Mutations in a nanobody modelled against a RelE/ParE family toxin

The starting design was a 125-residue nanobody (VHH), modelled with its CDR3 loop against a largely helical face of a type II toxin-antitoxin system RelE/ParE family toxin from the Bacteroidota/Chlorobiota group. All structures and binding effects were calculated, with none measured experimentally.

Target sequence: MDESKSLVVEYTSKSLNNALEISSYLRNRFSQKEVDTFYQALSEFEKIINHYPKLYKESKRLKIRRAVLSKVLSVYYRITKNKIVIIAILDNRWDESNKIQK

Starting nanobody, numbered sequentially along the chain: DVQLVESGGGLVQPGGSLRLSCAASGRTVSDYTMGWFRQAPGKAREFVVAIGPDGRKDDAVSLEGRFTISRDNAKNTVYLQINSLRPEDTAVYYCASIRLNIRVTGGLDEFMQYWGQGTLVTVSS

This is the structural model for those sequences.
């Protein structure tokens, strides 16, 4: 049953710090325009996933879903009872070894 | 490229009420989390209240519910209603925004993307 009822989107402390790290990198290396584009992409992702929480496949063991937003940007989230919890936001190029969870 | 301009500050008597406005321009802020912060002379800036794009509100527990945030998306404006004003409420009040649906727990202002210049509220007899 696909009754649309918006789930609450929340960020963990880790994912907020990830966003801060990425925005600081973009600000220092490029400009505010790139920072604004980054936040716009996250905001648009929030809207999409709010309406289609199961859009991205869930891992079998971890119950974590990965949304690949661009060639270099991934968002990891989990669905709980009433919430969509964004648990990490990673630049695939920065922490490739750490991205592979052990 | 969001600009925030606070207004409505001024000199008020203890026990009074005051309504501050934060007019946003450059971009519609309906999908932003908007917050109010304040800074008293000689003190660190502190969180007051916030409202998310989904209407969820956060407030600083120490302020005892005297501060209420509201949002009018049609006017691209956010308001702060301050009731039962006390001398310790004397501060510069700042509006801030970020284009994410976040909860402002822990009171850290470093996550905010854009800041206004502030409006002074003075509470004195």
């Amino acid at each position: 049953m696909d009754e649309s009822k918006s789930l609450v989107v929340e960020y963990t402390s880790k994912s907020l710090n990830n966003a801060l790290e990425i925005s600081s990198y973009l600000r220092n290396r490029f400009s505010q325009k790139e920072v604004d584009t980054f936040y716009q992409a996250l905001s648009e992702f929030e809207k999409i996933i709010n309406h289609y929480p199961k859009l991205y496949k869930e891992s079998k063991r971890l119950k974590i879903r990965r949304a690949v937003l661009s060639k270099v940007l991934s968002v990891y989230y989990r669905i709980t009872k009433n919430k969509i919890v964004i648990i990490a936001i990673l630049d695939n190029r920065w922490d490739e070894s750490n991205k592979i969870q052990k | 490229d969001v600009q925030l301009v606070e207004s409505g500050g001024g000199l008020v008597q203890p026990g009074g009420s005051l309504r501050l406005s934060c007019a946003a321009s450059g971009r519609t802020v309906s999908d932003y989390t908007m917050g109010w912060f304040r800074q008293a002379p000689g003190k660190a800036r502190e969180f007051v209240v916030a409202i998310g794009p989904d209407g969820r509100k956060d407030d600083a527990v120490s302020l005892e519910g005297r501060f209420t945030i509201s949002r009018d998306n049609a006017k691209n404006t956010v308001y702060l209603q301050i009731n039962s004003l006390r001398p310790e409420d004397t501060a510069v009040y700042y509006c801030a925004s970020i284009r994410l649906n976040i909860r402002v727990t822990g009171g850290l202002d470093e996550f905010m993307q854009y800041w206004g210049q502030g409006t002074l509220v003075t509470v004195s007899s």

CDR3 covered target Tyr11, Leu16, Leu20, Tyr39 and Leu42 and hydrogen-bonded to target Asp36 and Glu46, while CDR2 reached target Val8. Each design was compared with the baseline, the best design up to that point. All mutations were in the nanobody, in CDR3 unless noted.

In R99N/G106P/F111L, Arg99 had rested on target Gln40 and Ser43, Phe111 had covered target Leu16 and Leu20, and Gly106 had no stable contact. The variant was predicted to bind better and became the baseline. Asn99 hydrogen-bonded to target Gln40 and, through backbone, Ser43. Leu111 lay against target Ala19, Leu20 and Tyr39, with a backbone hydrogen bond to Tyr39, while Pro106 made no lasting contact. A closer fit may have outweighed the loss of a salt bridge between nanobody Asp31 and target Lys47, although no mutation was isolated.

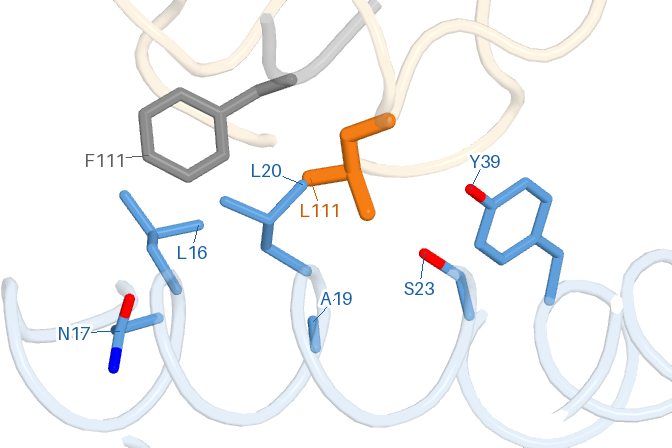
F111L beside target Ala19, Leu20 and Tyr39, with the old side chain gray, the new one orange and target residues blue. These views use one predicted model apiece and draw its polar contacts as dashes; a bond that most other predictions lack is treated as absent in the text.

N101E/Q113R replaced Asn101, hydrogen-bonded to target Val9 and Glu46, and Gln113, which bonded to target Asp36 and touched Tyr39. With these introduced, the predicted complex was far weaker, and no reliable placement emerged. A glutamate near target Glu46 may have been repelled.

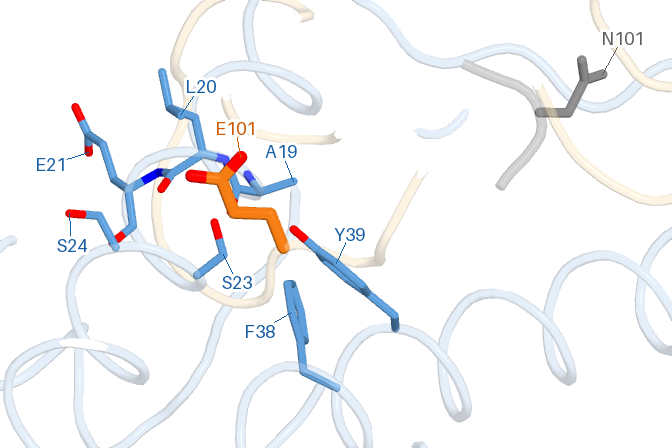
N101E, overlaid on the earlier pose, with target Leu20, Ser23 and Tyr39.

L100V/N101S/L108E/L111P altered Asn101 and the leucines covering target Tyr39, Leu42 and Ser43 (Leu100), Leu16 and Leu20 (Leu108), and Ala19, Leu20 and Tyr39 (Leu111). Per the model, it probably lowered affinity sharply. The pose was uncertain, but burying a charge and constraining the backbone with proline could both be costly.

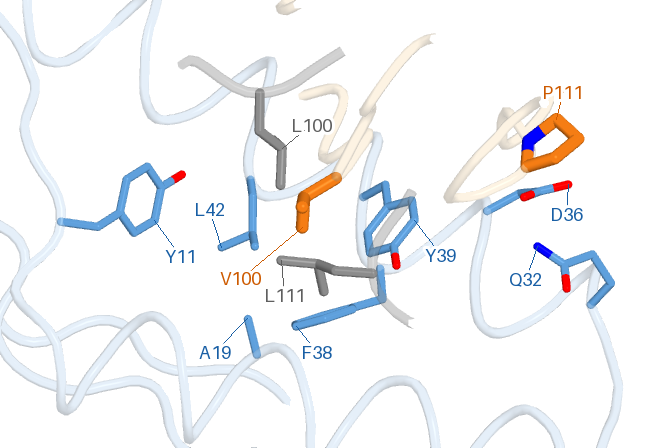
L100V and L111P, overlaid on the earlier pose, with target Tyr11, Tyr39 and Leu42.

L100V/L111F changed just the two leucines that shared target Tyr39. Once the nanobody took on these mutations, its predicted engagement was severely impaired. Val100 kept the old contacts and added target Glu46, whereas Phe111 returned to target Leu16 and Leu20, giving up Ala19 and Tyr39. This suggested a better fit for leucine at 111, though valine may have contributed.

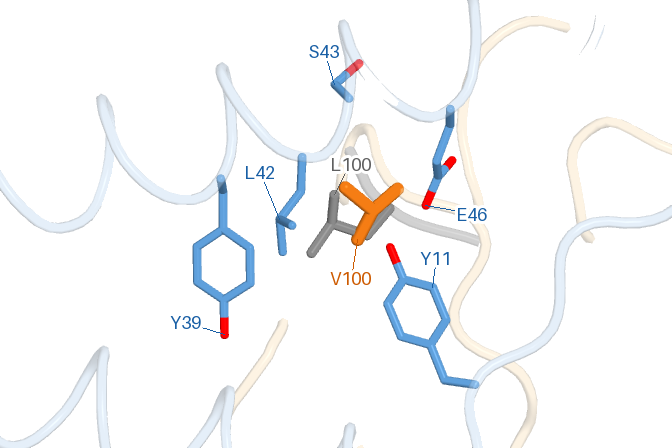
L100V with target Tyr39, Leu42, Ser43 and Glu46.

D54W/L100H/E110W combined Leu100, on target Tyr39 and Leu42, with two peripheral residues: CDR2 Asp54 grazed target Val8, and Glu110 grazed target Leu20, Arg27 and Tyr39. It greatly weakened predicted binding, leaving the arrangement unresolved. Polar histidine may have suited the nonpolar patch poorly, or the tryptophans lacked room.

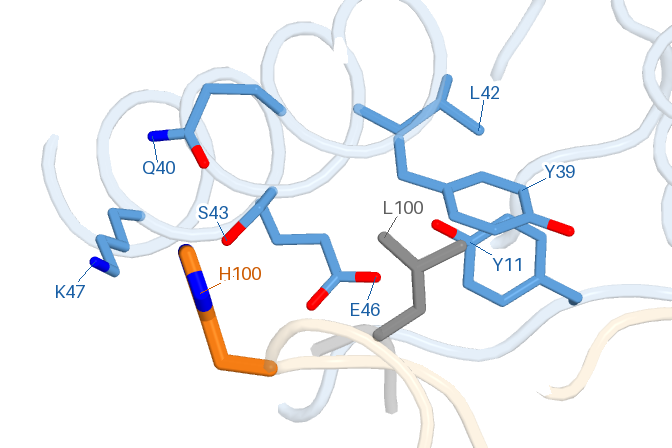
L100H, overlaid on the earlier pose, with target Tyr39, Leu42 and Ser43.

R56F/G107P/L111M replaced CDR2 Arg56 and Gly107, which brushed target Val8 and Leu20 respectively, along with Leu111 on target Ala19, Leu20 and Tyr39. The variant was dropped, its predicted binding being much worse. No dependable contacts were obtained; proline may have distorted the loop where glycine had allowed flexibility.

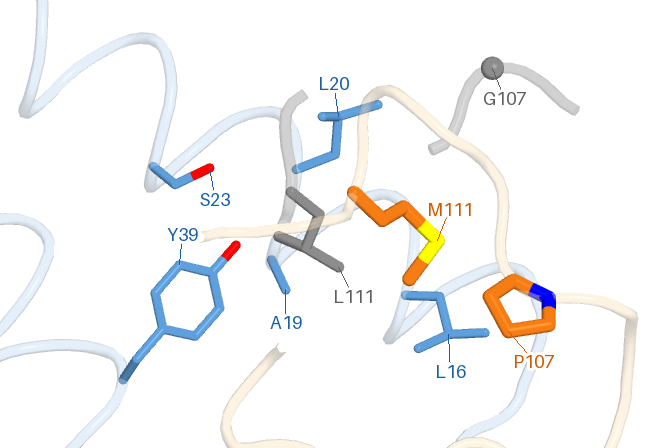
L111M and G107P with target Leu16, Ala19, Leu20 and Tyr39.

L100F/L111I exchanged both leucines on target Tyr39 for other hydrophobic residues. The modelled complex was far weaker and could not be placed with confidence. Shape therefore seemed to matter beyond hydrophobicity, since phenylalanine is bulkier and isoleucine branches nearer the backbone.

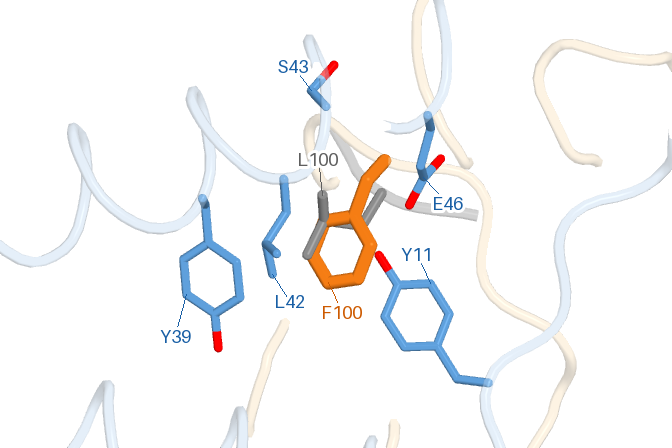
L100F with target Tyr39, Leu42 and Ser43.

N101Y/G107W/L111Y/Q113M changed Gly107 beside target Leu20 and the residues hydrogen-bonded to target Val9 and Glu46 (Asn101), Tyr39 (Leu111) and Asp36 (Gln113). According to the model, affinity probably fell steeply. The pose was unreliable, perhaps because the aromatics crowded the loop and methionine could not replace the bond to target Asp36.

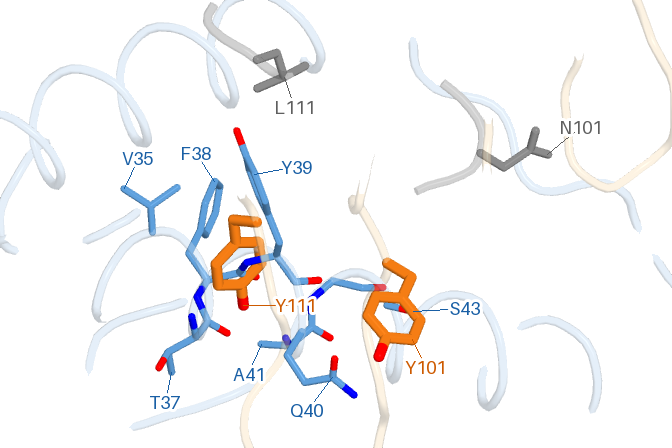
L111Y and N101Y, overlaid on the earlier pose, with target Phe38, Tyr39 and Leu42.

I98L/L100N/L108Q involved Ile98 and Leu100, both on target Tyr39, and Leu108, on target Leu16 and Leu20. Engagement was expected to be badly impaired, and no convincing arrangement was found. Amides in place of leucines would plausibly cover this nonpolar surface poorly.

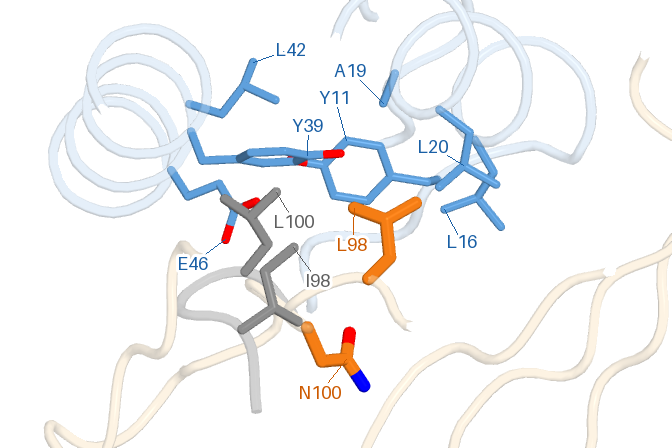
L100N and I98L with target Tyr11, Tyr39 and Leu42.

G52R/D58N/R103A/Y114K changed Gly52 and Asp58 in CDR2 and Tyr114, all lacking stable contacts, plus Arg103, which skimmed target Leu16. It strengthened predicted binding and became the baseline. Arg52 and the existing Arg56 both formed salt bridges with target Glu10, while nanobody Asn101 lost its bond to target Val9. The other mutated positions gained no contacts, so charge pairing was a likely, though not isolated, explanation.

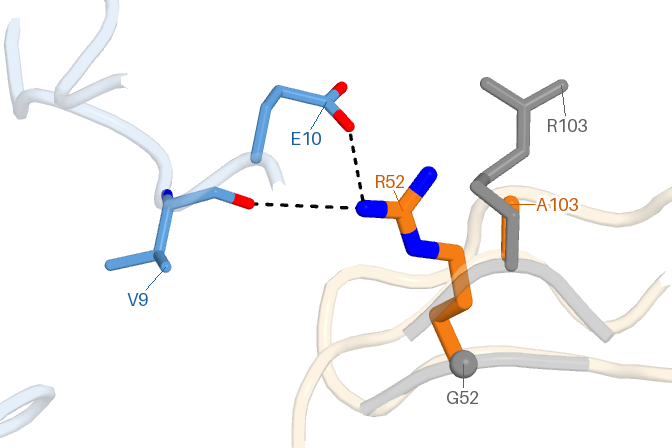
G52R and R103A with target Val9 and Glu10.

R52K/G107I replaced the CDR2 arginine paired with target Glu10 and the glycine beside target Leu20. The variant was predicted to bind far worse and was discarded. Lys52 held no stable contact, Ile107 pressed against target Leu16, Asn17 and Leu20, and the nanobody shifted, losing hydrogen bonds to target Asp36, Tyr39 and Gln40. Lysine may have lacked the reach of arginine, or the bulk at 107 displaced the loop.

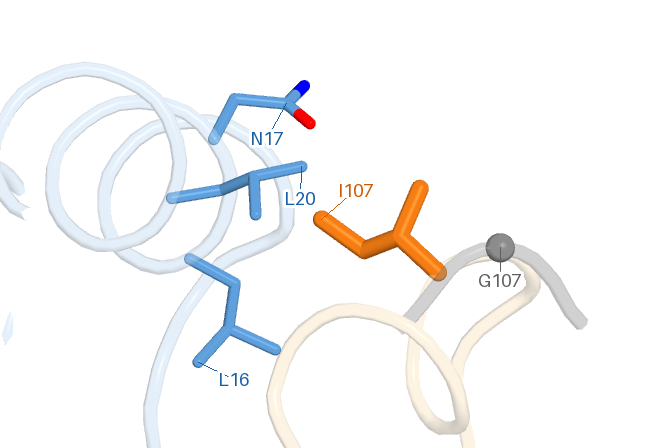
G107I with target Leu16, Asn17 and Leu20.

R52Y/I102L/L111M altered Arg52, bridged to target Glu10, Ile102, on target Tyr11 and Leu16, and Leu111, on target Ala19, Leu20 and Tyr39. With these introduced, the computed complex was much weaker and its geometry uncertain. Neutral tyrosine could not preserve the salt bridge, and the hydrophobic swaps may have disturbed packing.

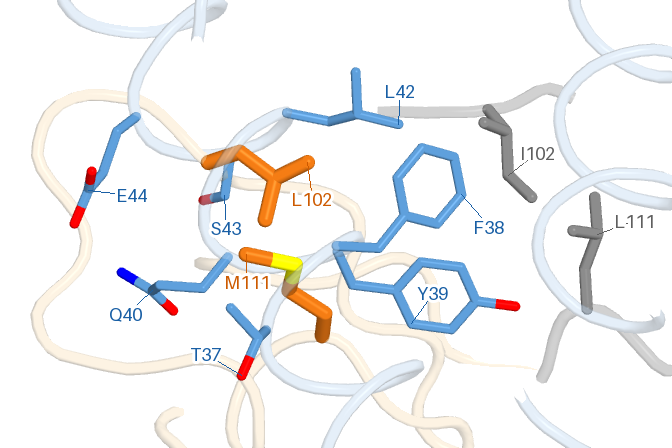
L111M and I102L, overlaid on the earlier pose, with target Phe38, Tyr39 and Leu42.

A103R/D109E restored the arginine at 103, where alanine had only grazed target Leu16, and lengthened Asp109, which had no persistent contact. Per the model, it probably boosted affinity, and it became the baseline. Neither new residue added a contact, although nanobody Leu108 settled against target Leu16. The contacts did not clearly explain the gain.

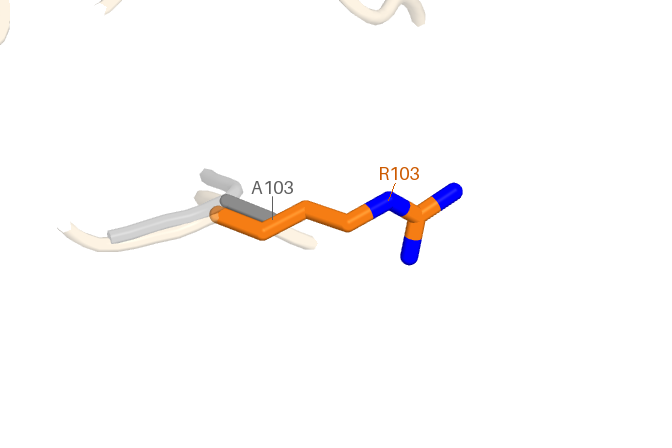
A103R, with no target residue near enough to be drawn.

R56I/I98F replaced CDR2 Arg56, now paired with target Glu10, and Ile98, on target Tyr39. With this pair, predicted engagement was strongly impaired, and the placement was doubtful. Loss of the charge pair or crowding by phenylalanine could have been responsible.

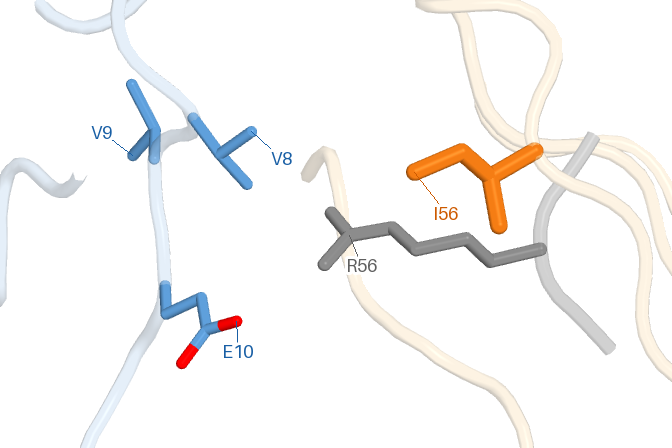
R56I with target Val8, Val9 and Glu10.

N101S/L111Y changed Asn101, backbone-bonded to target Glu46, and Leu111, on target Ala19, Leu20 and Tyr39. It markedly weakened predicted binding. Ser101 kept the backbone bond, but Tyr111 lay on target Leu16, Asn17 and Leu20 and hydrogen-bonded to Asn17, while nanobody Gln113 lost its bond to target Asp36. Like phenylalanine, tyrosine left target Ala19 and Tyr39, suggesting that a ring did not fit there.

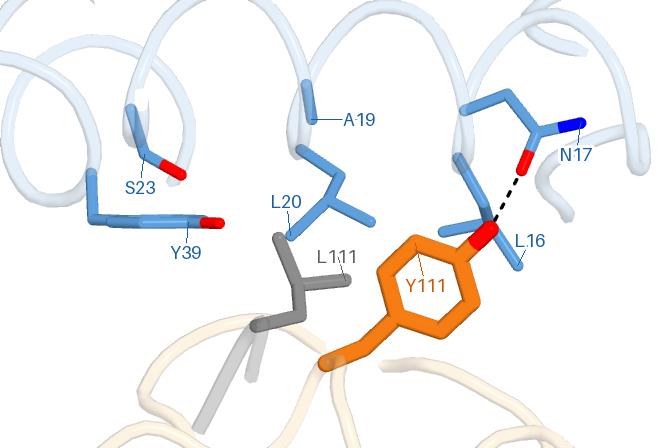
L111Y with target Leu16, Asn17, Leu20 and Tyr39.

R52Y/N99R/L111F replaced Arg52, paired with target Glu10, and reverted Asn99, bonded to target Gln40 and Ser43, and Leu111, on target Tyr39. The variant was set aside with far worse predicted binding. No trustworthy pose emerged, possibly because interactions gained in both loops were removed together.

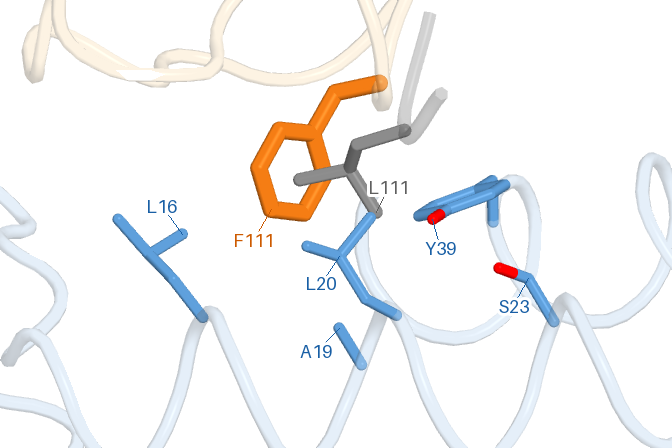
L111F with target Leu16, Ala19, Leu20 and Tyr39.

R52T/L100A/I102L/L111I altered the partner of target Glu10 and the residues covering target Leu42 (Leu100), Tyr11 (Ile102) and Ala19 (Leu111). The predicted complex was again far weaker, with no well-defined arrangement. Threonine lacked the charge, and alanine probably left nonpolar surface uncovered.

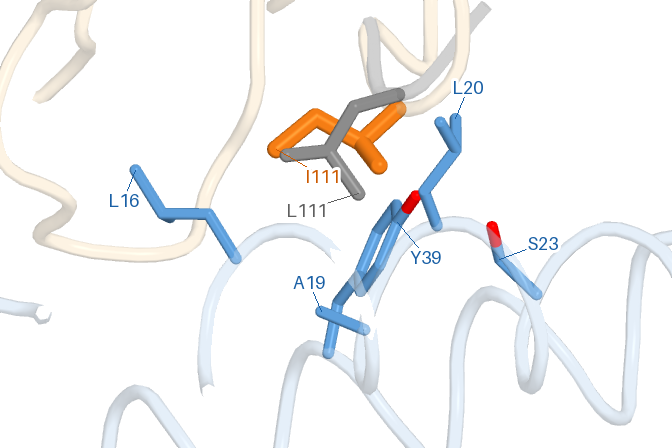
L111I, overlaid on the earlier pose, with target Ala19, Leu20 and Tyr39.

N101S/G107V/Q113Y changed residues next to target Glu46, Leu20 and Asp36, respectively. The model indicated a probable large fall in affinity and gave no secure placement. Valine may have crowded target Leu20, or tyrosine disrupted the bond to target Asp36.

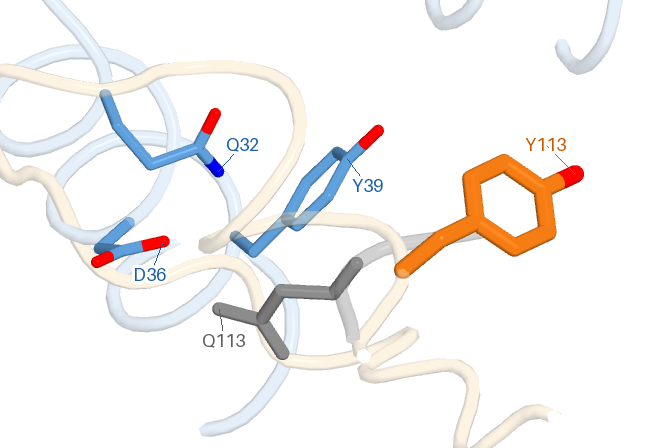
Q113Y, overlaid on the earlier pose, with target Gln32, Asp36 and Tyr39.

The best design was the baseline reached with A103R/D109E, which differed from the start by G52R/D58N/R99N/G106P/D109E/F111L/Y114K. Its interface was confidently modelled, and its predicted binding was far better than that of the starting design.

Final sequence: DVQLVESGGGLVQPGGSLRLSCAASGRTVSDYTMGWFRQAPGKAREFVVAIRPDGRKNDAVSLEGRFTISRDNAKNTVYLQINSLRPEDTAVYYCASINLNIRVTPGLEELMQKWGQGTLVTVSS

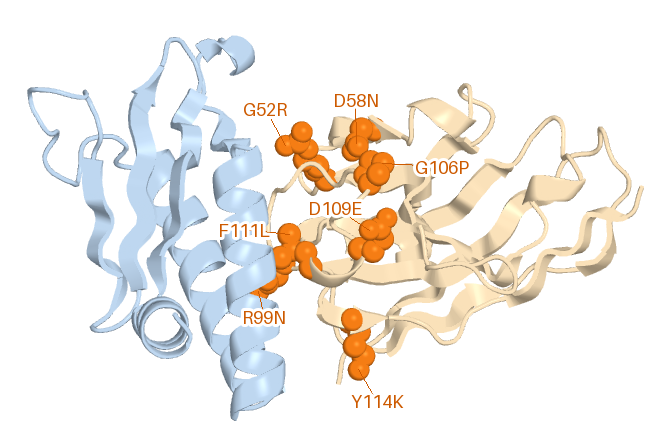
The whole final complex, with the target pale blue, the nanobody pale orange and side chains differing from the start as orange spheres.

Overall, the predictions favored closely fitted aliphatic side chains on the target's nonpolar face: nanobody Ile98, Leu100 and Leu111 around target Tyr39, with Ile102 and Leu108 at target Leu16. Around this core they favored neutral amides, with Asn99 bonding to target Gln40 and Gln113 to target Asp36, a backbone bond from Asn101 to target Glu46, and arginines at 52 and 56 facing target Glu10. They disfavored designs with rings at 111, polar residues at 100 or 108, anything larger than glycine at 107, or loss of either CDR2 arginine. Even conservative swaps of the core leucines appeared only in designs predicted to be much weaker, although mutations always came in groups and these individual preferences remained inferences.